Minibinder design against an Arf-GAP domain-containing protein

The target was an Arf-GAP domain-containing protein from Selaginella moellendorffii, and the sequence used may represent a single domain. The site combined helices and loops, with many nonpolar side chains, some exposed backbone and scattered charges.

Target sequence: MASNAAARAQKEADSHLKALMAWPENQKCADCGASKPRFASITLAVFLCNRCYGIHRGVGAHITRTKCVGLDRWTPEEVHRMKCIGNAVAAAYWEQRLPQGIQRPSPESPDSEVERWIRDKYEKRLFCPPDLPPPEAPKFAIEVLQRVFFADTLLKGL

Starting minibinder, 63 residues: MSERERRREELKRRIRRIFRRELSPYVETLKNGSEDEKAEAAREAQVRYYRLRAEALKMIASQ

This is the structural model for those sequences.
Amino acid sequence: MASNAAARAQKEADSHLKALMAWPENQKCADCGASKPRFASITLAVFLCNRCYGIHRGVGAHITRTKCVGLDRWTPEEVHRMKCIGNAVAAAYWEQRLPQGIQRPSPESPDSEVERWIRDKYEKRLFCPPDLPPPEAPKFAIEVLQRVFFADTLLKGL
Amino acid sequence: MSERERRREELKRRIRRIFRRELSPYVETLKNGSEDEKAEAAREAQVRYYRLRAEALKMIASQ
């Protein structure tokens, strides 16, 4: 019974992740734009190609922890974070303040250029808003709207 | 209060009004939708929020 329940839970997680990977925003790697990413950062809640997944592992688990879809075990909470965030929300936060003249890498970019981009974005936090935490997967409904409707914190630090 | 401070406060009020208008369409779904509907609305609302915030900061900085 317990082993069958664990197997069903993992099949359920894989099914959810497959559906998420079909969304247009998740069909390209969050960091270099390579097609059909099958890896993820569960910390950043983004889908990654094999190359960028490897680079993330070199950055360190204190910044980004990674899993392979279909091979690693995923918790319901990790799947939920992917549902609530994903590549579009993550990009809107992590790349919000990208200066003109800074170009995103492409699938054809050298590995060293992609690594610099990944470290600049997530480790050095060069392009995200300095006064906001990264996206979370709380019950965002009320909390996001509370920031907008009830809080002078919308423009805090200005 | 200086004229610059008054204009800045008025701009912030306009920005809040824009945010409420642009994000209010998500409120019902975020409160009462299915889990999948809530997740989709949360993603769309968050993307719009971050983009609107980035534009608002540019507007205030240009004052």

All structures, and every judgment that an edit strengthened, weakened or preserved binding, came from computation rather than measurement.

In the starting design, binder helix 1 lay along the target's C-terminal region, from Ala141 to Leu155. Helix 2 ran from target Lys83 and Cys84, past Val89 and Tyr93, to the loop residues Leu132 and Leu158. Each step was made on the current lead, meaning the best design so far, and its edits were carried forward only if they improved on it.

Step 1 combined Tyr50Ser and Leu57Met in helix 2. Tyr50 had rested against target Ala92, Tyr93 and Pro135, with a backbone hydrogen bond to Gln96, and Leu57 had touched target Leu158. Once these edits were made, the binder was predicted to grip far more loosely than the starting design. It could not be placed reliably on the target. Losing a broad aromatic ring from a nonpolar patch was a plausible cause, although the edits were not separated.

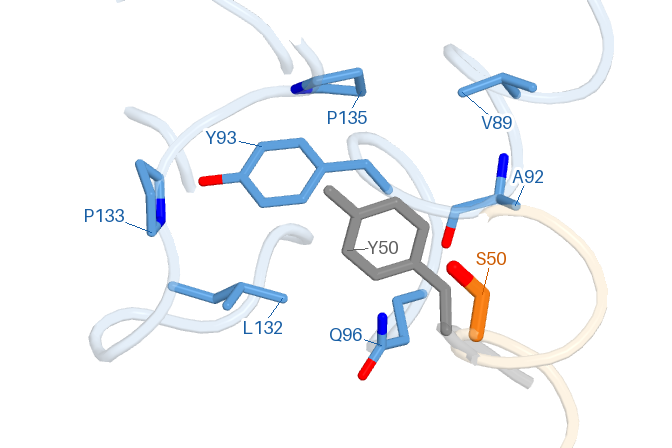
Tyr50Ser near target Ala92, Tyr93 and Pro135, with the old side chain in gray, the new one in orange and target residues in blue. Dashes in these pictures mark polar contacts in a single prediction; the text counts only contacts that most of the models share.

Step 2 paired Leu30Thr in helix 1 with Gln46His in helix 2. Leu30 had contacted target Ala141 and Leu145, while Gln46 had met target Val89 and Phe140 and hydrogen-bonded to the Cys84 backbone. The model suggested that affinity was lower than before. Thr30 made no lasting contact, and His46 kept the packing without the hydrogen bond. Binder Tyr50 also lost its bond to target Gln96. Threonine may have been too short and polar to stand in for leucine.

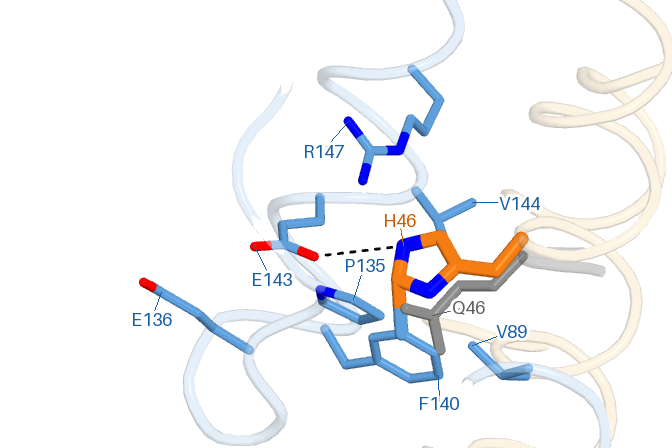
Gln46His beside target Val89, Pro135 and Phe140.

Step 3 made Phe19Val in helix 1, with Tyr50Ser and Arg53Leu in helix 2. Phe19 had touched target Leu154, Tyr50 had covered the patch around target Tyr93, and Arg53 had lain on target Leu132 and formed a salt bridge with Asp131. The predicted effect on binding was unfavorable. The binder shifted, bringing Val19 to target Phe150 and Ala151, Ser50 to target Cys84, and Leu53 to target Leu154. The salt bridge from binder Asp36 to target Lys83 broke. Together, the larger original side chains probably helped hold the helices in register.

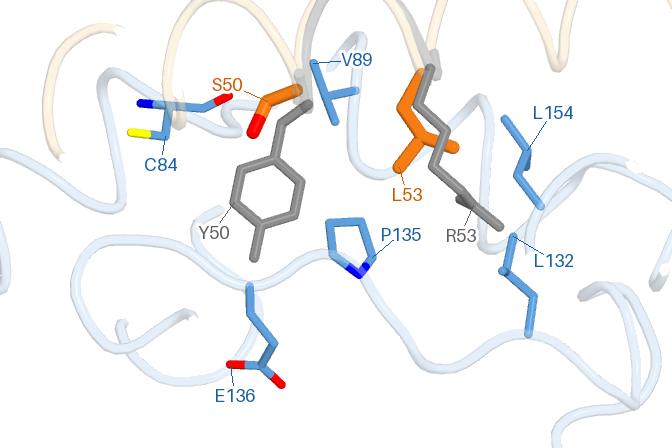
Tyr50Ser and Arg53Leu near target Cys84, Leu132 and Leu154, with the old binder laid onto the new pose.

Step 4 introduced Lys12Gln and Leu30Lys in helix 1, where Lys12 had leaned on target Leu155 and Leu30 on target Ala141 and Leu145. With these edits, binding was expected to weaken. Gln12 found a hydrogen bond to the backbone of target Lys156, but Lys30 had no stable partner and binder Phe19 came away from target Leu154. Like threonine, lysine seemed a poor match for the nonpolar surface facing position 30.

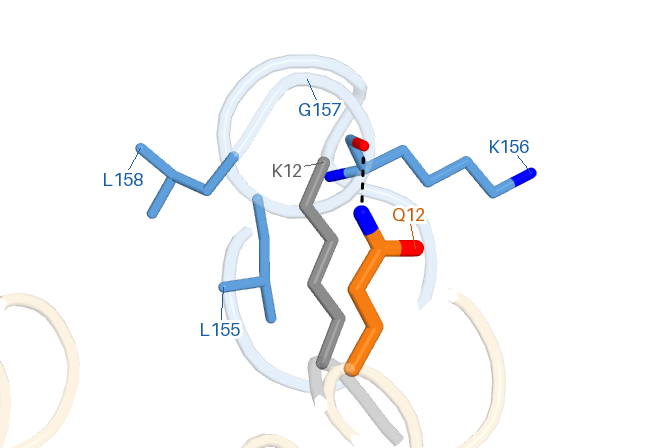
Lys12Gln beside target Leu155, Lys156 and Leu158.

Step 5 combined Arg8Asn and Leu30Ala in helix 1 with Arg43Tyr in helix 2. Arg8 had grazed target Leu158, and Leu30 had met target Ala141 and Leu145. Arg43 had lain against target Trp23, Cys84 and Val89 and hydrogen-bonded to the Lys83 backbone. Once edited, the binder had a looser modelled grip than the current lead. No dependable bound arrangement emerged, so the contacts could not show which edit mattered.

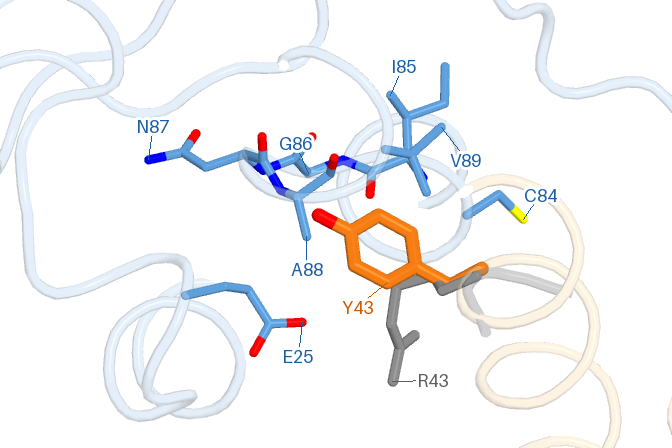
Arg43Tyr near target Glu25, Cys84 and Val89, with the variant laid onto the earlier design's pose.

Step 6 made Arg43Ile and Leu57Ala, replacing the arginine beside target Trp23, Lys83, Cys84 and Val89 and the leucine beside target Leu158. The model put affinity lower than before. Ile43 retained only target Cys84, and Ala57 just brushed target Leu158. New packing by binder Ile15 and Tyr50 did not compensate. Isoleucine probably lacked the reach and polar tip of arginine, though both edits reduced contact.

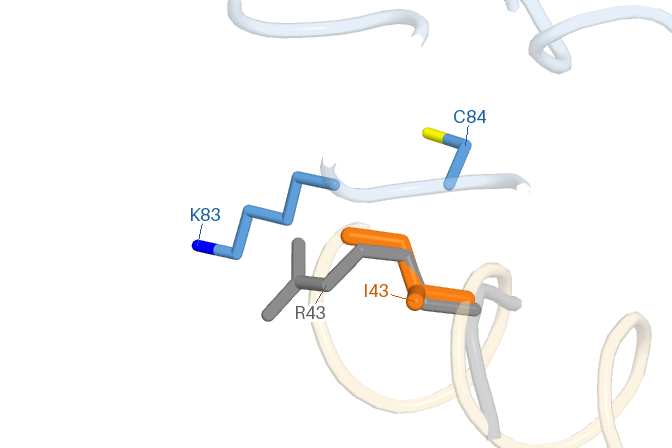
Arg43Ile beside target Lys83 and Cys84, with the old binder laid onto the new pose.

Step 7 paired Arg8Ala with Tyr50Trp. Arg8 had only skimmed target Leu158, whereas Tyr50 had sat among target Ala92, Tyr93 and Pro135. The computed effect on binding was unfavorable, and the binder's position became uncertain. Tryptophan may have been too bulky for the space, although a contribution from Arg8Ala could not be excluded.

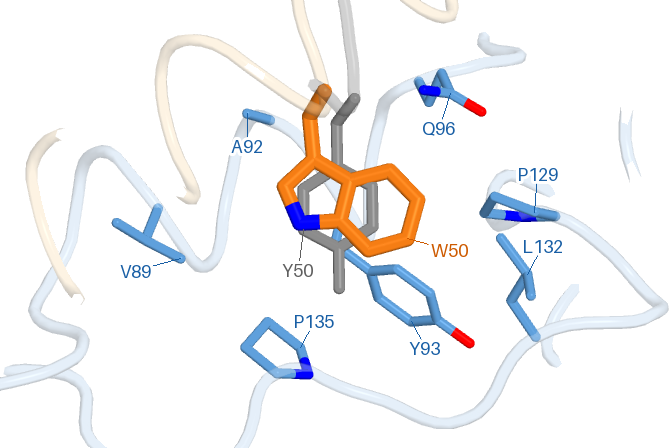
Tyr50Trp among target Ala92, Tyr93, Leu132 and Pro135.

Step 8 introduced Gln46Leu and Val47Pro in helix 2. Gln46 had engaged target Cys84, Val89 and Phe140, and Val47 had touched target Ala88 and Val89. With both in place, binding was predicted to stay about the same, and neither was kept. Leu46 held on to target Val89, Pro47 met target Val89 and Ala92, and binder Ile15 and Ala39 gained contacts. Nonpolar packing may have offset the lost hydrogen bond and proline's usual cost to a helix.

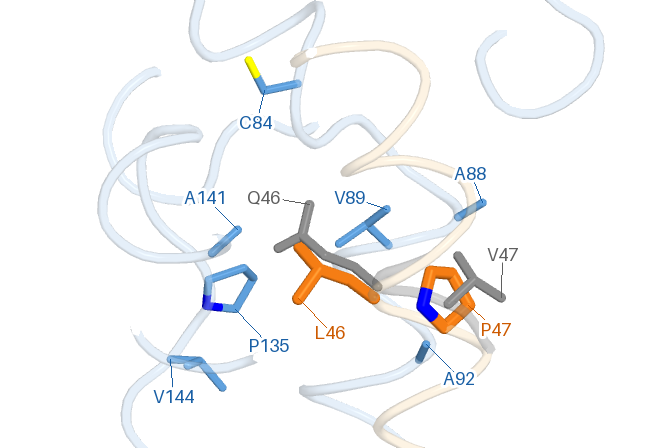
Gln46Leu and Val47Pro near target Cys84, Ala88, Val89 and Ala92.

Step 9 made Glu44Lys alone, at a helix 2 position with no persistent target contact. Once it was made, the binder was predicted to grip more tightly, and this design became the current lead. Lys44 also stayed clear of the target, while binder Ile15 gained contact with target Leu155 and binder Leu23 left target Val148. These changes did not explain the gain, though reversing the charge could have had a longer-range electrostatic effect.

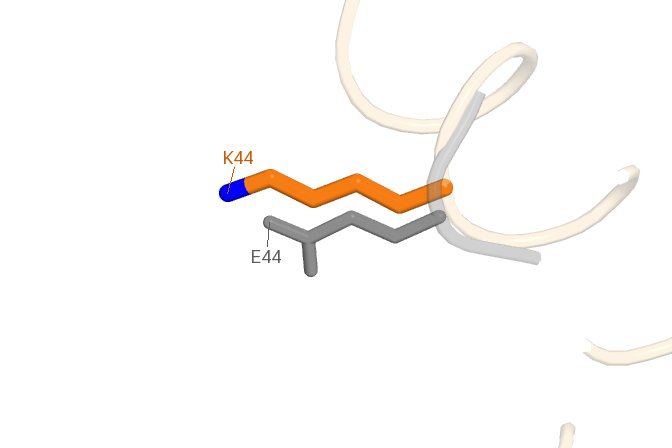
Glu44Lys, with no target residue close enough to be drawn.

Step 10 made Gln46Glu. In the current lead, Gln46 had touched target Val89 and hydrogen-bonded to the Cys84 backbone. The model suggested that this left affinity lower. Glu46 kept target Val89 and gained a salt bridge with target Arg147, but lost the backbone bond. Since leucine had been tolerated here alongside Val47Pro, the cost may have come more from placing a charge by a nonpolar surface than from losing that bond.

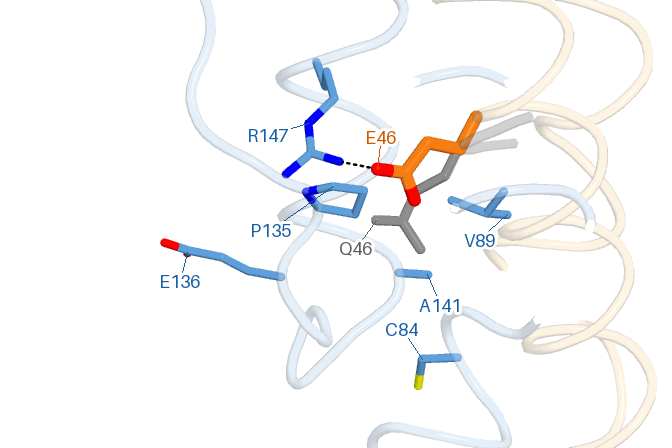
Gln46Glu near target Cys84, Val89 and Arg147.

Step 11 combined Glu40Leu, Tyr49Val and Ile60Tyr in helix 2. Glu40 had lacked a regular partner, Tyr49 had rested on target Val148, and Ile60 on target Leu158. The predicted effect was strongly unfavorable. Leu40 remained unengaged, Tyr60 kept target Leu158, and Val49 met target Leu154 instead of Val148. Contacts elsewhere were both gained and lost. Shortening position 49 was a likely contributor, but it was not tested alone.

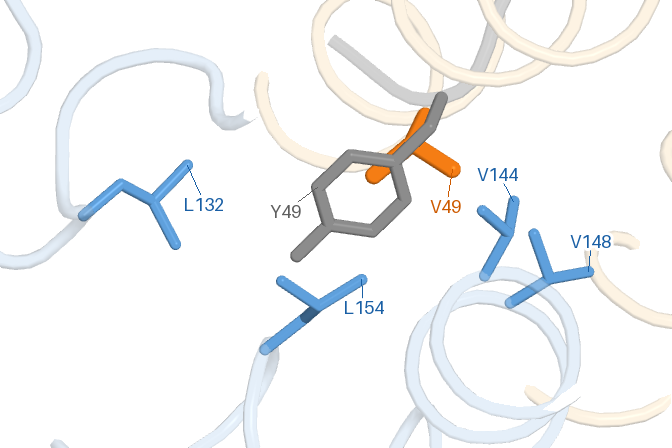
Tyr49Val near target Leu132, Val148 and Leu154.

Step 12 introduced Arg43Tyr and Tyr50Leu. Arg43 had bonded to the backbone of target Lys83 and lain along Cys84, Ile85 and Val89, while Tyr50 had contacted target Ala92, Tyr93, Gln96, Leu132 and Pro135. With this pair, binding was expected to weaken greatly. The model found no convincing placement, perhaps because two well-connected side chains had changed shape at once.

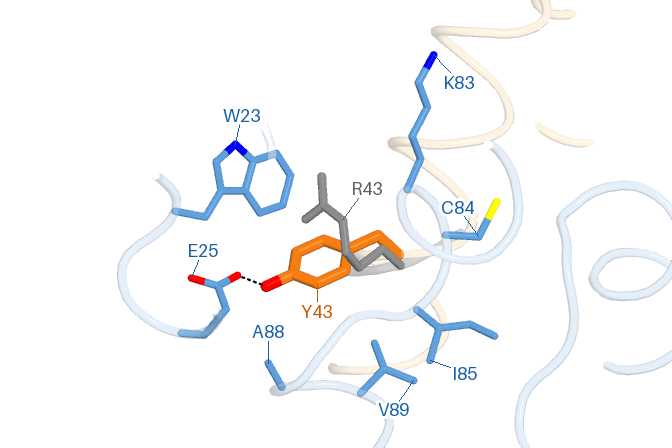
Arg43Tyr beside target Trp23, Glu25, Lys83 and Cys84.

Step 13 made Lys12Asn, Arg16Glu and Arg43Leu. In helix 1, Lys12 had touched target Leu155 and Leu158, and Arg16 had shared Leu155. Arg43 had occupied the surface around target Cys84. Once these edits were made, the predicted grip was far looser than the current lead's, and the binding geometry was unresolved. Each edit removed a long, positive side chain, so lost reach and lost charge were both possible causes.

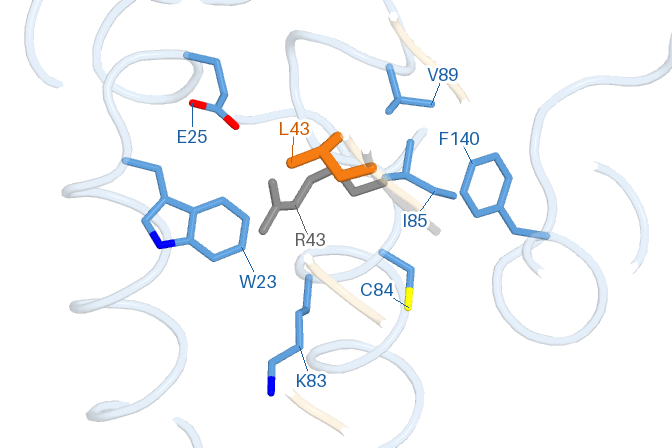
Arg43Leu near target Glu25, Cys84, Ile85 and Val89.

Step 14 paired Ser24Asp in helix 1 with Ala45Gly in helix 2. Ser24 had lightly touched target Phe149, and Ala45 had made no consistent contact. The model suggested much lower affinity. Asp24 did not engage the target, and Gly45 only grazed target Leu145. Such small contact changes did not account for the drop, but glycine and aspartate are both poor helix formers and may have destabilized the binder.

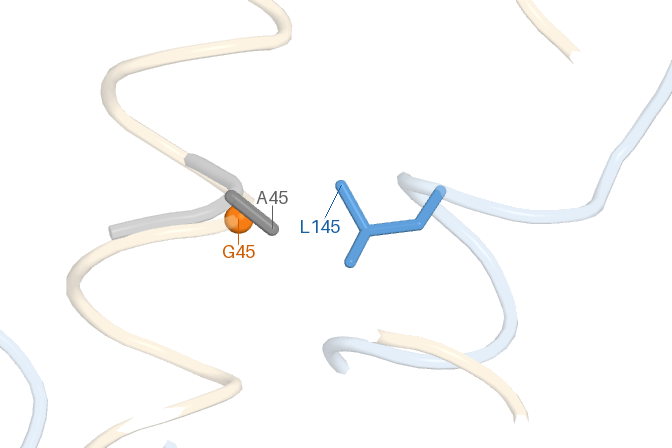
Ala45Gly beside target Leu145.

Step 15 combined Tyr50Glu and Arg53Met. Tyr50 had filled the patch around target Tyr93 and Pro135. Arg53 had hydrogen-bonded to target Gln96, paired with Asp131 and lain against Leu132 and Leu154. The computed effect on binding was highly unfavorable, with no trustworthy pose. A carboxylate probably suited the nonpolar patch badly, and methionine could not reproduce arginine's salt bridge.

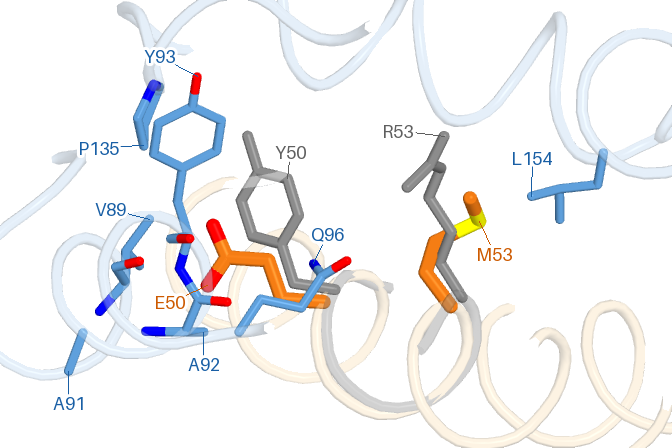
Tyr50Glu and Arg53Met near target Tyr93, Gln96 and Leu154, with the variant laid onto the earlier design's pose.

Step 16 introduced Arg43Trp alone, where arginine had contacted target Lys83, Cys84, Ile85 and Val89. With this edit, binding was predicted to weaken sharply, and the binder could not be positioned with confidence. Position 43 therefore mattered in its own right. Taken with the tyrosine, isoleucine and leucine variants, this suggested a need for a long, flexible, positive side chain that hydrophobic bulk could not meet.

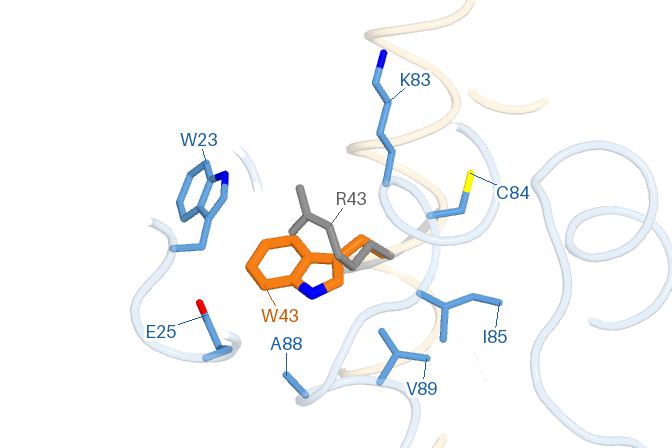
Arg43Trp among target Trp23, Glu25, Cys84 and Ile85.

Step 17 made Arg8Tyr and Tyr49Ile. In the current lead, Arg8 had rested on target Leu158 and Tyr49 on target Val148. Once edited, the binder was predicted to hold the target far more loosely. Tyr8 hydrogen-bonded to the backbone of target Leu158, but Ile49 fell out of steady contact, and new backbone bonds from binder Gln46 and Tyr50 did not rescue the design. As with valine, a short, branched residue seemed unable to replace the ring at position 49.

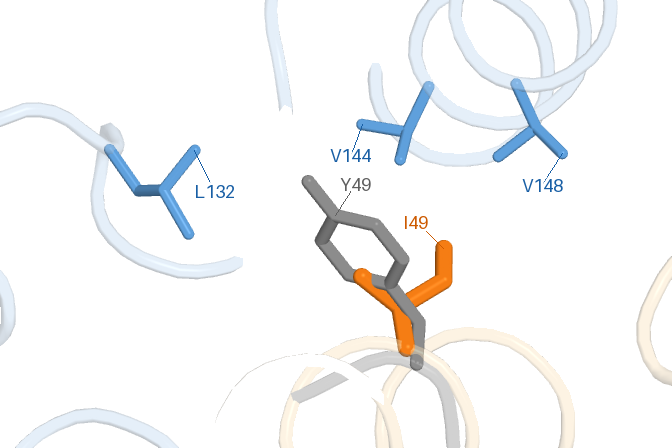
Tyr49Ile near target Leu132, Val144 and Val148.

Step 18 paired Val47Leu with Leu57Ala. Val47 had touched target Ala88 and Val89, while Leu57 had no stable contact in the current lead. The model suggested higher affinity, and both edits joined Glu44Lys in the current lead. Leu47 kept the same partners, and Ala57 met target Leu158. Binder Gln46 gained a bond to the backbone of target Glu136, and binder Tyr49 and Tyr50 reached target Leu132 and Val89, respectively. Binder Arg43 lost its backbone bond, and Arg8 and Lys12 left target Leu158. Helix 2 may have settled more snugly, and the result hinted that Arg43Ile had been the liability in step 6.

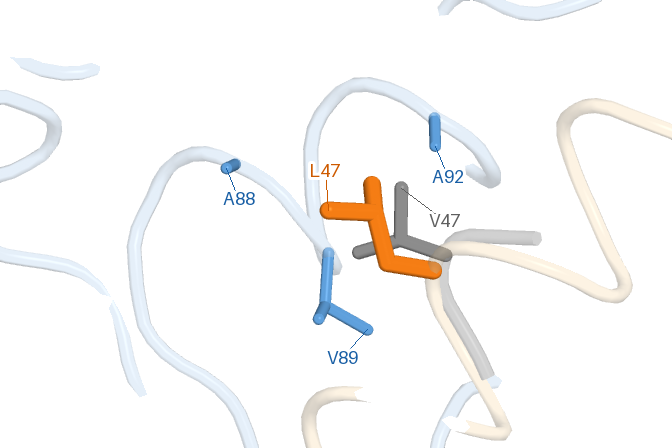
Val47Leu beside target Ala88, Val89 and Ala92.

Step 19 combined Ile18Arg and Val27Phe in helix 1 with Ala42Leu in helix 2. Ile18 had made no sustained contact, Val27 had scarcely reached target Leu145, and Ala42 had touched target Cys84 and Pro138. The predicted effect was favorable, and all three were kept. Arg18 stayed off the target, Phe27 lay against target Ile142 and Leu145, and Leu42 met target Cys84 and Ala141. Binder Phe19, Tyr49 and Leu52 gained contacts with target Phe149, Thr153 and Leu154, respectively, while binder Ile15 and Ser24 lost theirs. The larger nonpolar side chains probably filled spare room, though no single edit could be credited.

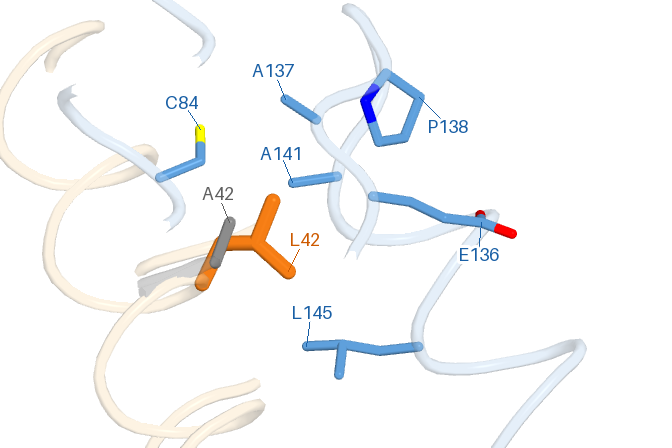
Ala42Leu near target Cys84, Pro138 and Ala141.

The design from step 19 was the best overall, carrying Ile18Arg, Val27Phe, Ala42Leu, Glu44Lys, Val47Leu and Leu57Ala. It was predicted to bind far better than the starting design, with a confidently modelled interface.

Final sequence: MSERERRREELKRRIRRRFRRELSPYFETLKNGSEDEKAEALRKAQLRYYRLRAEAAKMIASQ

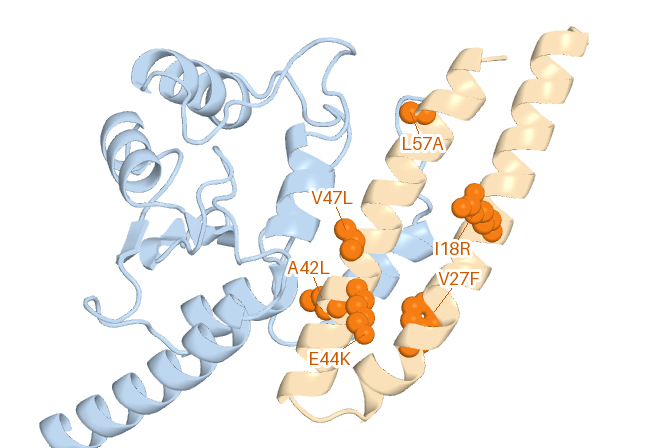
The final complex, with the target in pale blue, the binder in pale orange and side chains that differ from the start as orange spheres.

Overall, the predictions favored an interface centered on binder helix 2. They favored arginine at position 43, which in the final model lay against target Trp23, Cys84 and Ile85 and formed a salt bridge with Glu25. They also favored tyrosine at 49, against target Leu132, Val148 and Leu154, and tyrosine at 50, against target Ala92, Tyr93 and Pro135, although that evidence came from combined edits. Glutamine at 46 and arginine at 53 supplied hydrogen bonds to the target backbone.

Around this center, the preferred designs had sizable nonpolar residues at binder positions 19, 27, 30, 42 and 47, long positive residues at 12 and 16, and lysine rather than glutamate at 44, with alanine sufficient at 57. The predictions argued most directly against tryptophan at 43 and glutamate at 46. Combined edits also counted against other hydrophobic residues at 43, replacing either tyrosine, small or polar residues at 30, and helix-weakening residues at 24 and 45.